Variants of a nanobody against a Spongiibacter DUF2288 domain-containing protein

Target, the DUF2288 domain-containing protein from Spongiibacter: MTDPQESDELLTKLNRETAKIPWEELQRFYAQGAVLEVSPKLDLVAVAAGMANDDTQTISPLLTSGQLGRVDTESAQKWTQEQASLWAVVVAPWVLVQTHRDLD

Starting nanobody (VHH), numbered sequentially along the chain: QLQLVETGGGLVKPGGSLRLSCVVSGFTFGLAIMAWVRQAPGKELEWVSDINALDGSTYYADSVKGRFTISTDNAKNTLYLQMSSLKPEDTAVYYCARIKDFDTREIDYWGQGTQVTVSS

Backbone model:
């Protein structure tokens, strides 16, 4: 899965599967502890690809720095109250979410 | 390369204790959902315990609850199973595994296993 063509296909697939989803629809995954928040400073699809490829060198620092991590109770309550929609993509068993996505 | 290497098995008397270790490489351990699964001679696989390395949440089969403790040391990429009050029924090969899917408990990687024998 490290062939450049396979990597490009993965990015394309993940980008196509990324969607803006109401938080209400993500709450069952949140209850399971399966939702990860991605910092708005990061490219959601690039993070998803790194996770799908088990790219430890890219992903481990993001966990340590807090740029990737579980959704805390305060954020979940805020998103519920605001009826927020978030950008989401699945990298099993995780659902990655981002409140702001820089597509440019 | 992805590797799961179990150690810590052995022969122990009933009522004794062992600590199993599983050292992991090749994936981000802090995002892993890890399990211990065992197989006694001539029996089907039995799910023993699992842990979400990110938030520390755990599950235990009824047969081991109160006697076994699953834990992680994320800095060392290591999964543990502390086993206490061991019974002959706990005799099995114990496997470390990574869960791919919460709902189905599908496993995508297995260790080679470590033998635990509880006998007088």
């Amino acid at each position: 899965m490290t062939d450049p063509q396979e990597s490009d296909e993965l990015l394309t697939k993940l980008n196509r599967e990324t969607a803006k989803i109401p938080w209400e629809e993500l709450q069952r995954f949140y209850a399971q502890g399966a939702v990860l928040e991605v910092s708005p400073k990061l490219d959601l699809v690039a993070v998803a690809a790194g996770m799908a490829n088990d790219d430890t060198q890219t992903i481990s620092p993001l966990l340590t720095s807090g740029q990737l991590g579980r959704v805390d109770t305060e954020s979940a309550q805020k998103w519920t109250q605001e009826q927020a929609s978030l950008w989401a993509v699945v990298v099993a068993p995780w659902v990655l979410v981002q409140t702001h996505r820089d597509l440019d | 390369q992805l590797q799961l290497v179990e150690t810590g098995g052995g022969l122990v008397k009933p009522g004794g204790s062992l600590r199993l270790s599983c050292v992991v490489s090749g994936f981000t351990f802090g995002l892993a959902i890890m399990a211990w699964v065992r197989q006694a001679p001539g029996k089907e696989l039995e799910w023993v315990s699992d842990i979400n390395a990110l938030d520390g949440s755990t599950y235990y089969a009824d047969s081991v609850k109160g006697r076994f403790t699953i834990s992680t040391d994320n800095a060392k990429n290591t999964l543990y199973l502390q086993m206490s009050s061991l019974k002959p029924e706990d005799t099995a090969v114990y496997y470390c595994a990574r869960i791919k899917d919460f709902d189905t408990r599908e496993i995508d990687y297995w260790g080679q296993g470590t033998q635990v024998t509880v006998s007088s």

All structures, and all gains or losses in binding, were computed rather than measured.

The first variant changed the binder's L to S at position 31 and D to S at position 103. L31 had rested against target L36, M51, L63 and W94, with a backbone hydrogen bond to W94, while D103 had formed a salt bridge with target R28 and a hydrogen bond with Q32. The pair greatly impaired predicted binding. No reliable complex emerged, possibly through lost hydrophobic contact, although neither edit was isolated.

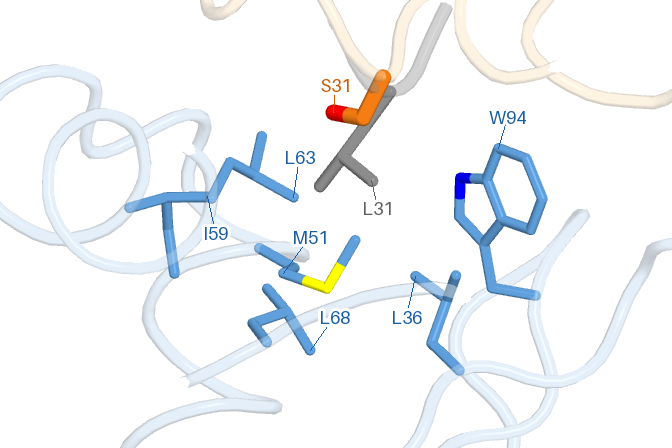
L to S at position 31 near target L36, M51, L63 and W94, with the old side chain gray, the new one orange and target residues blue. Here and below, any dashes link polar atoms that lie close in one sampled model; the text follows the consensus of the predictions, so the two can differ.

An edit of R to Y at position 98 replaced the salt-bridge partner of target D54. This form was predicted to grip far less tightly. It could not be placed reliably, probably because neutral tyrosine cannot reproduce the charge pairing.

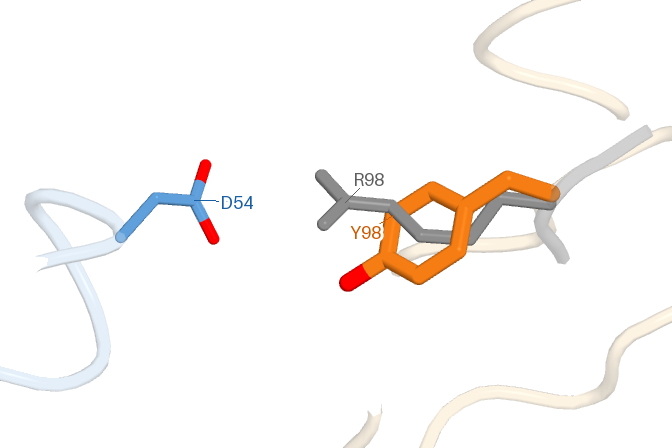
R to Y at position 98, overlaid on the earlier pose beside target D54.

Next came L to I at position 54, where the binder's leucine contacted target R70 and W94. With it, the binder was expected to attach about as firmly. Isoleucine kept both contacts and added target L36, suggesting that either isomer fitted. The edit was not retained.

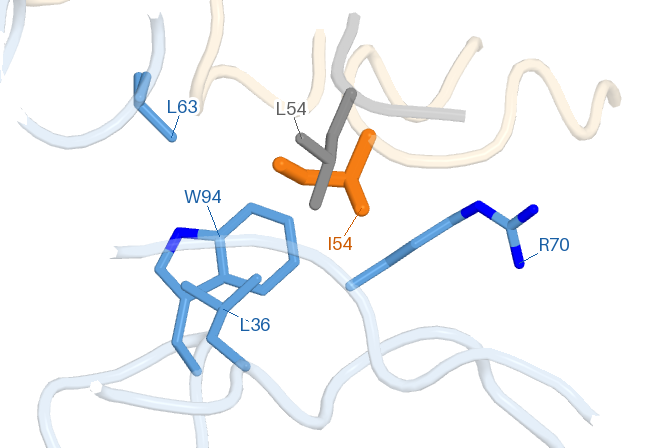
L to I at position 54, with target L36, R70 and W94.

The edit of D to L at position 101 altered a residue that grazed target P93. Modelled binding was far weaker. No dependable pose remained, a loss that the faint original contact did not explain.

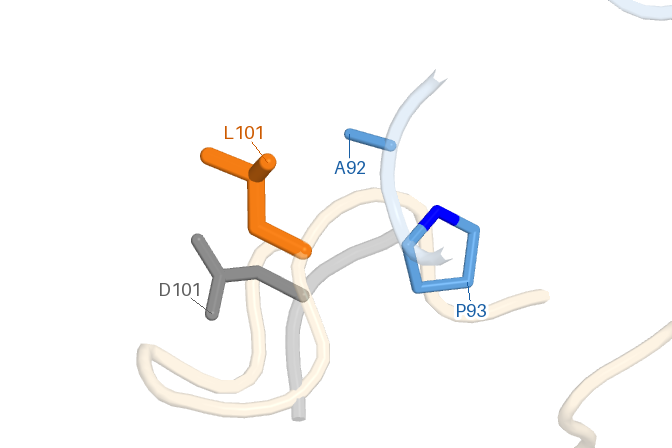
D to L at position 101, with target A92 and P93.

Changing N to L at position 52 replaced a residue lightly touching target G33 and W94. The edit impaired predicted binding. Placement became uncertain, perhaps because the site needed a small polar side chain.

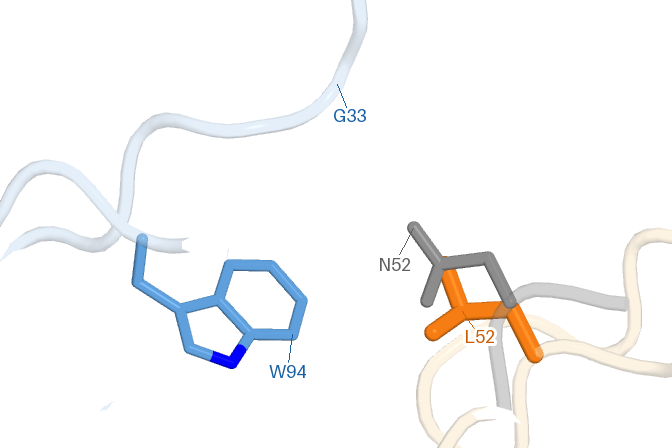
N to L at position 52, with target G33 and W94.

The edit of K to P at position 100 removed a lysine that brushed target A92 and P93. The proline form gripped less tightly in the prediction. Its pose was unresolved, and proline may have distorted the CDR3 loop.

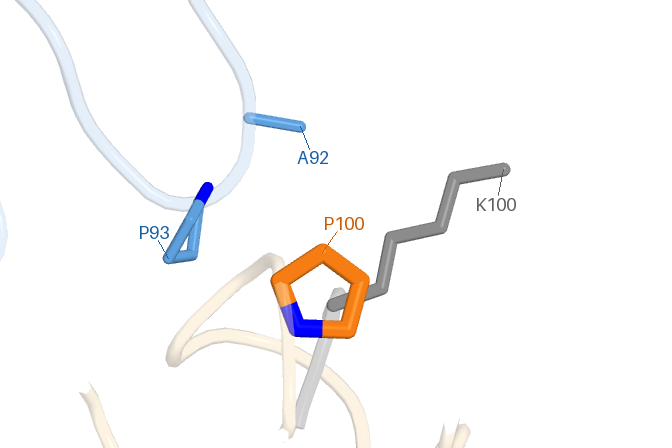
K to P at position 100, overlaid on the earlier pose beside target A92 and P93.

Still on the starting design, L to I at position 31 reshaped the side chain facing target L36, M51, L63 and W94. Carrying it, the binder was predicted to attach more firmly and became the current lead. I31 kept the backbone hydrogen bond and all contacts except L36, which reappeared in later models, while binder K100 settled against target A92. Branching nearer the backbone may have suited this hydrophobic patch.

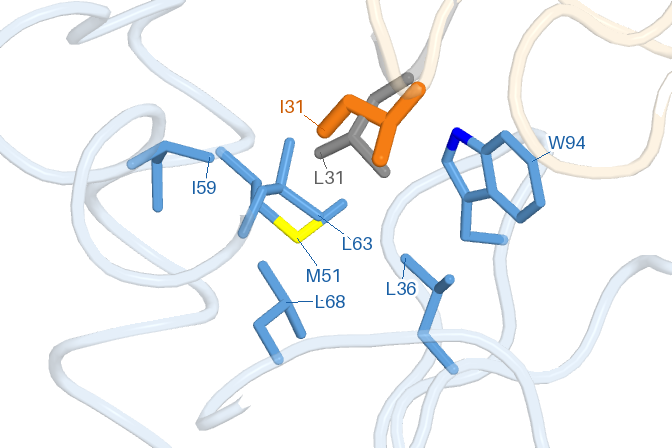
L to I at position 31, with target L36, M51, L63 and W94.

In the current lead, K to Y at position 100 replaced a lysine that lay against target A92 and hydrogen-bonded to its backbone. Computed binding was weaker. Tyrosine kept the contact without the bond, and a new hydrogen bond from binder Y109 to target D54 apparently did not compensate.

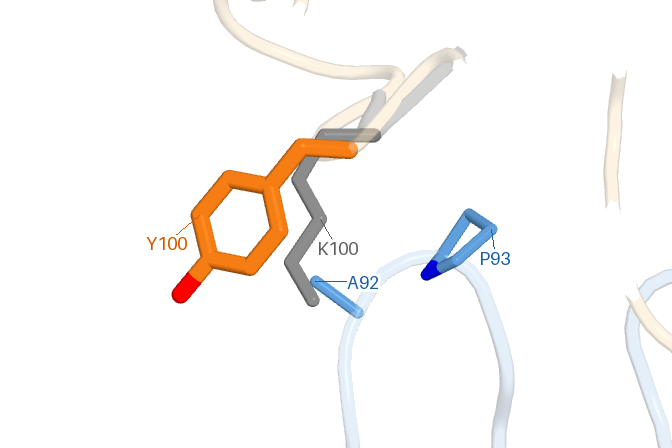
K to Y at position 100, with target A92 and P93.

Changing F to Q at position 102 removed a ring resting on target A34. The edit improved predicted binding and joined I31 in the current lead. Glutamine only skimmed target Q32 and A34, so the contacts left the gain unexplained.

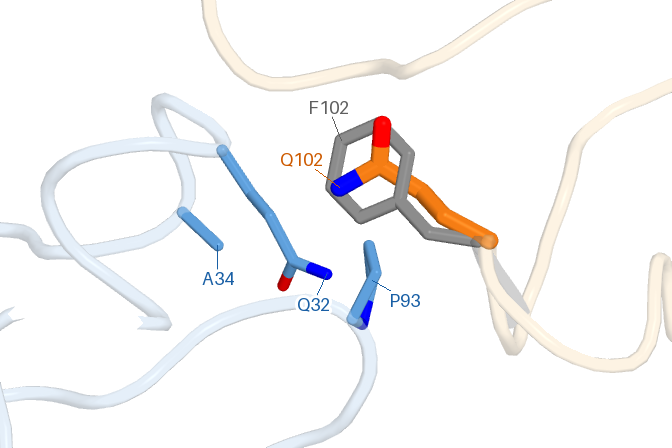
F to Q at position 102, with target Q32, A34 and P93.

The edit of F to L at position 27 replaced the ring lying against target D54. This form was modelled as gripping less tightly. Leucine merely grazed target D54 and T56, and binder D103 lost its hydrogen bond to target Q32. The smaller side chain probably filled the space less well.

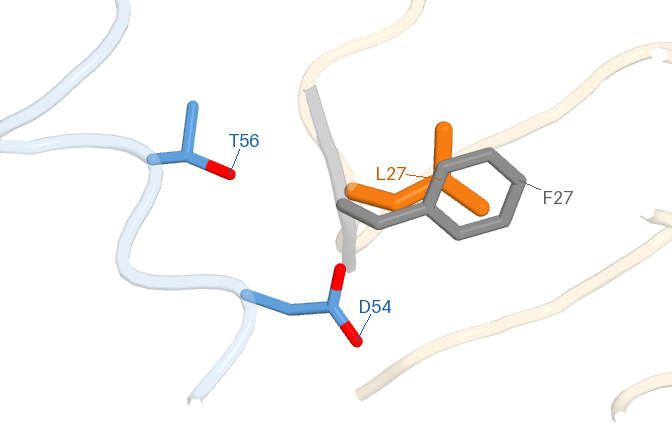
F to L at position 27, with target D54 and T56.

Next, I to S at position 31 changed the residue contacting target L36, M51, L63 and W94. The binder was expected to attach far less firmly. No reliable pose was found, consistent with serine being too small and polar for this patch.

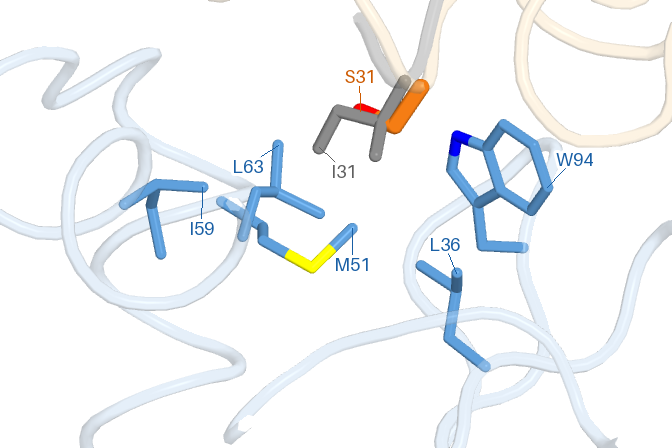
I to S at position 31, overlaid on the earlier pose beside target L36, M51, L63 and W94.

Another variant combined T to S at position 28 with I to G at position 31. T28 had touched target I59, and I31 the hydrophobic patch. Predicted binding was far weaker. The complex was unresolved. Losing the side chain at 31 was a plausible cause, given the preceding variant, but the edits were not separated.

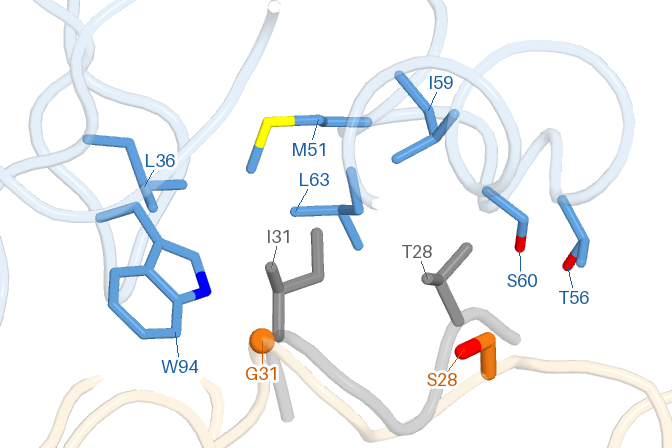
T to S at position 28 and I to G at position 31, overlaid on the earlier pose beside target M51, I59, L63 and W94.

The edits of F to W at position 27 and N to Y at position 52 came together. F27 had contacted target D54, and N52 had hydrogen-bonded to the backbone of target G33. The pair severely impaired computed binding. The binder had no dependable placement, and either larger ring could have crowded the interface.

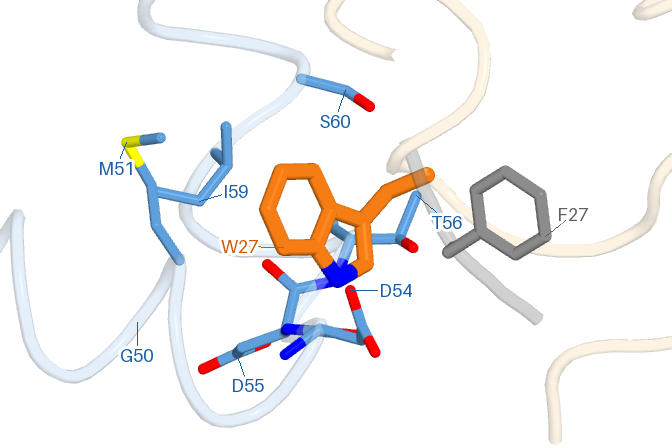
F to W at position 27, overlaid on the earlier pose beside target M51, D54, T56 and I59.

Changing Q to P at position 102 replaced the glutamine skimming target Q32 and A34. This form had a looser predicted grip. Proline met target P93, binder D55 touched target R70, and binder Y109 hydrogen-bonded to target D54. However, binder I33 lost target W94 and binder N52 lost its bond to target G33, suggesting that a stiffer loop shifted the interface unfavorably.

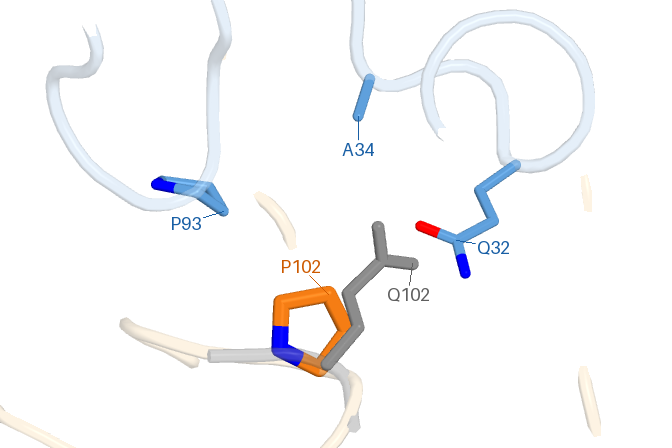
Q to P at position 102, with target Q32, A34 and P93.

The edit of F to L at position 27 returned alongside D to E at position 103. F27 had lain against target D54, and D103 had hydrogen-bonded to target Q32. Carrying both, the binder was predicted to attach less firmly. L27 only brushed target D54 and T56, and E103 scarcely reached Q32. Since L27 alone had also been unfavorable, the effect of E103 remained unclear.

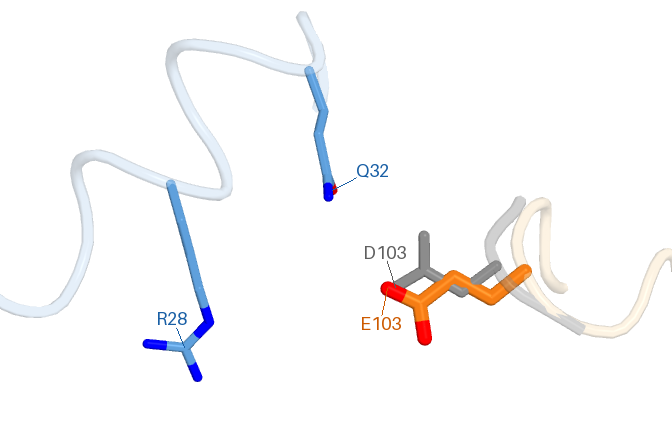
D to E at position 103, with target R28 and Q32.

The edit of K to P at position 100 was repeated on the current lead, where lysine rested against target A92. Modelled binding was far weaker. The pose was again uncertain, possibly because proline restricts the backbone and cannot donate a hydrogen bond.

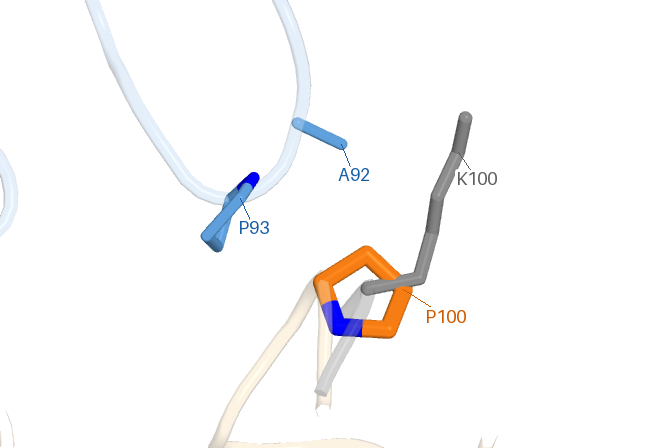
K to P at position 100, overlaid on the current lead's pose beside target A92 and P93.

Changing R to N at position 98 replaced the arginine paired with target D54. The edit greatly impaired predicted binding. Like tyrosine, asparagine gave no reliable complex, supporting a need for a long, positively charged side chain.

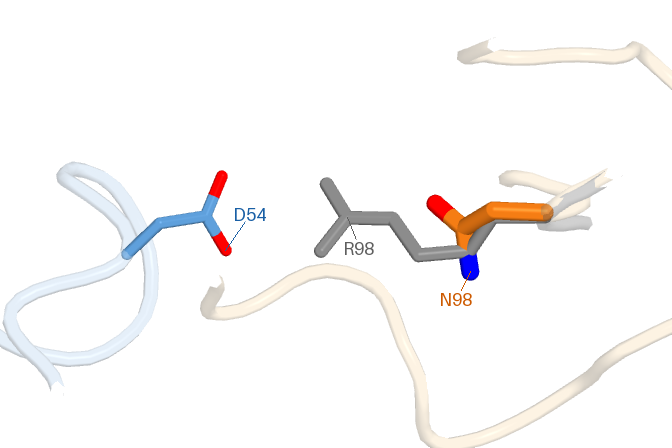
R to N at position 98, overlaid on the earlier pose beside target D54.

A further variant paired I to V at position 31 with I to L at position 33. I31 had contacted target L36, M51, L63 and W94, and I33 had touched target P93 and W94. This form was predicted to grip more tightly and became the current lead. Those contacts and the backbone hydrogen bond to W94 persisted, while binder T28 reached target S60 and binder Q102 hydrogen-bonded to the backbone of target Q32. The pair may have seated the loops better, though neither edit could be credited alone.

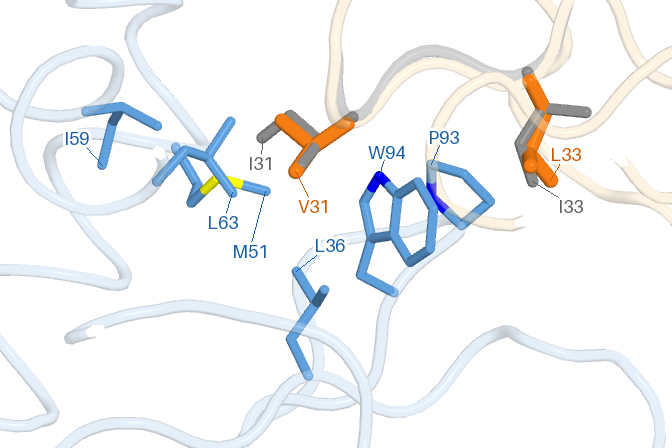
I to V at position 31 and I to L at position 33, with target L36, M51, L63, P93 and W94.

The best design overall carried V31, L33 and Q102, and ranked far above the start in predicted binding: QLQLVETGGGLVKPGGSLRLSCVVSGFTFGVALMAWVRQAPGKELEWVSDINALDGSTYYADSVKGRFTISTDNAKNTLYLQMSSLKPEDTAVYYCARIKDQDTREIDYWGQGTQVTVSS

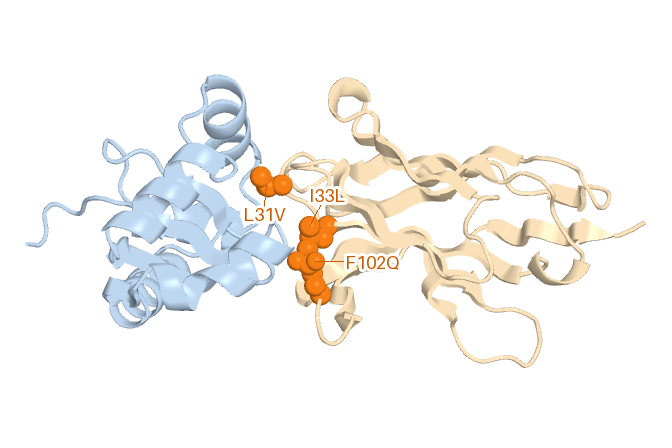
The whole final complex, with the target pale blue, the binder pale orange and side chains differing from the start as orange spheres.

The predictions favored a binder with two main anchors: a compact, beta-branched hydrophobic residue at position 31 against target L36, M51, L63 and W94, and arginine at 98 paired with target D54. At 31, isoleucine outranked leucine, and valine together with L33 ranked highest. Aliphatic residues at binder positions 33 and 54 flanked target W94, with leucine and isoleucine about equal at 54, while binder F27 and T28 covered target D54, I59 and S60. Around these, the favored binder residues were polar, with N52 bonding to target G33, K100 lying against target A92, and Q102 and D103 bonding to target Q32.

The predictions argued against serine at 31, neutral replacements for R98, proline at 100 or 102, tyrosine at 100, and leucine at 27, 52 or 101. Glycine at 31 and larger rings at 27 and 52 were also disfavored, although each appeared only alongside another edit.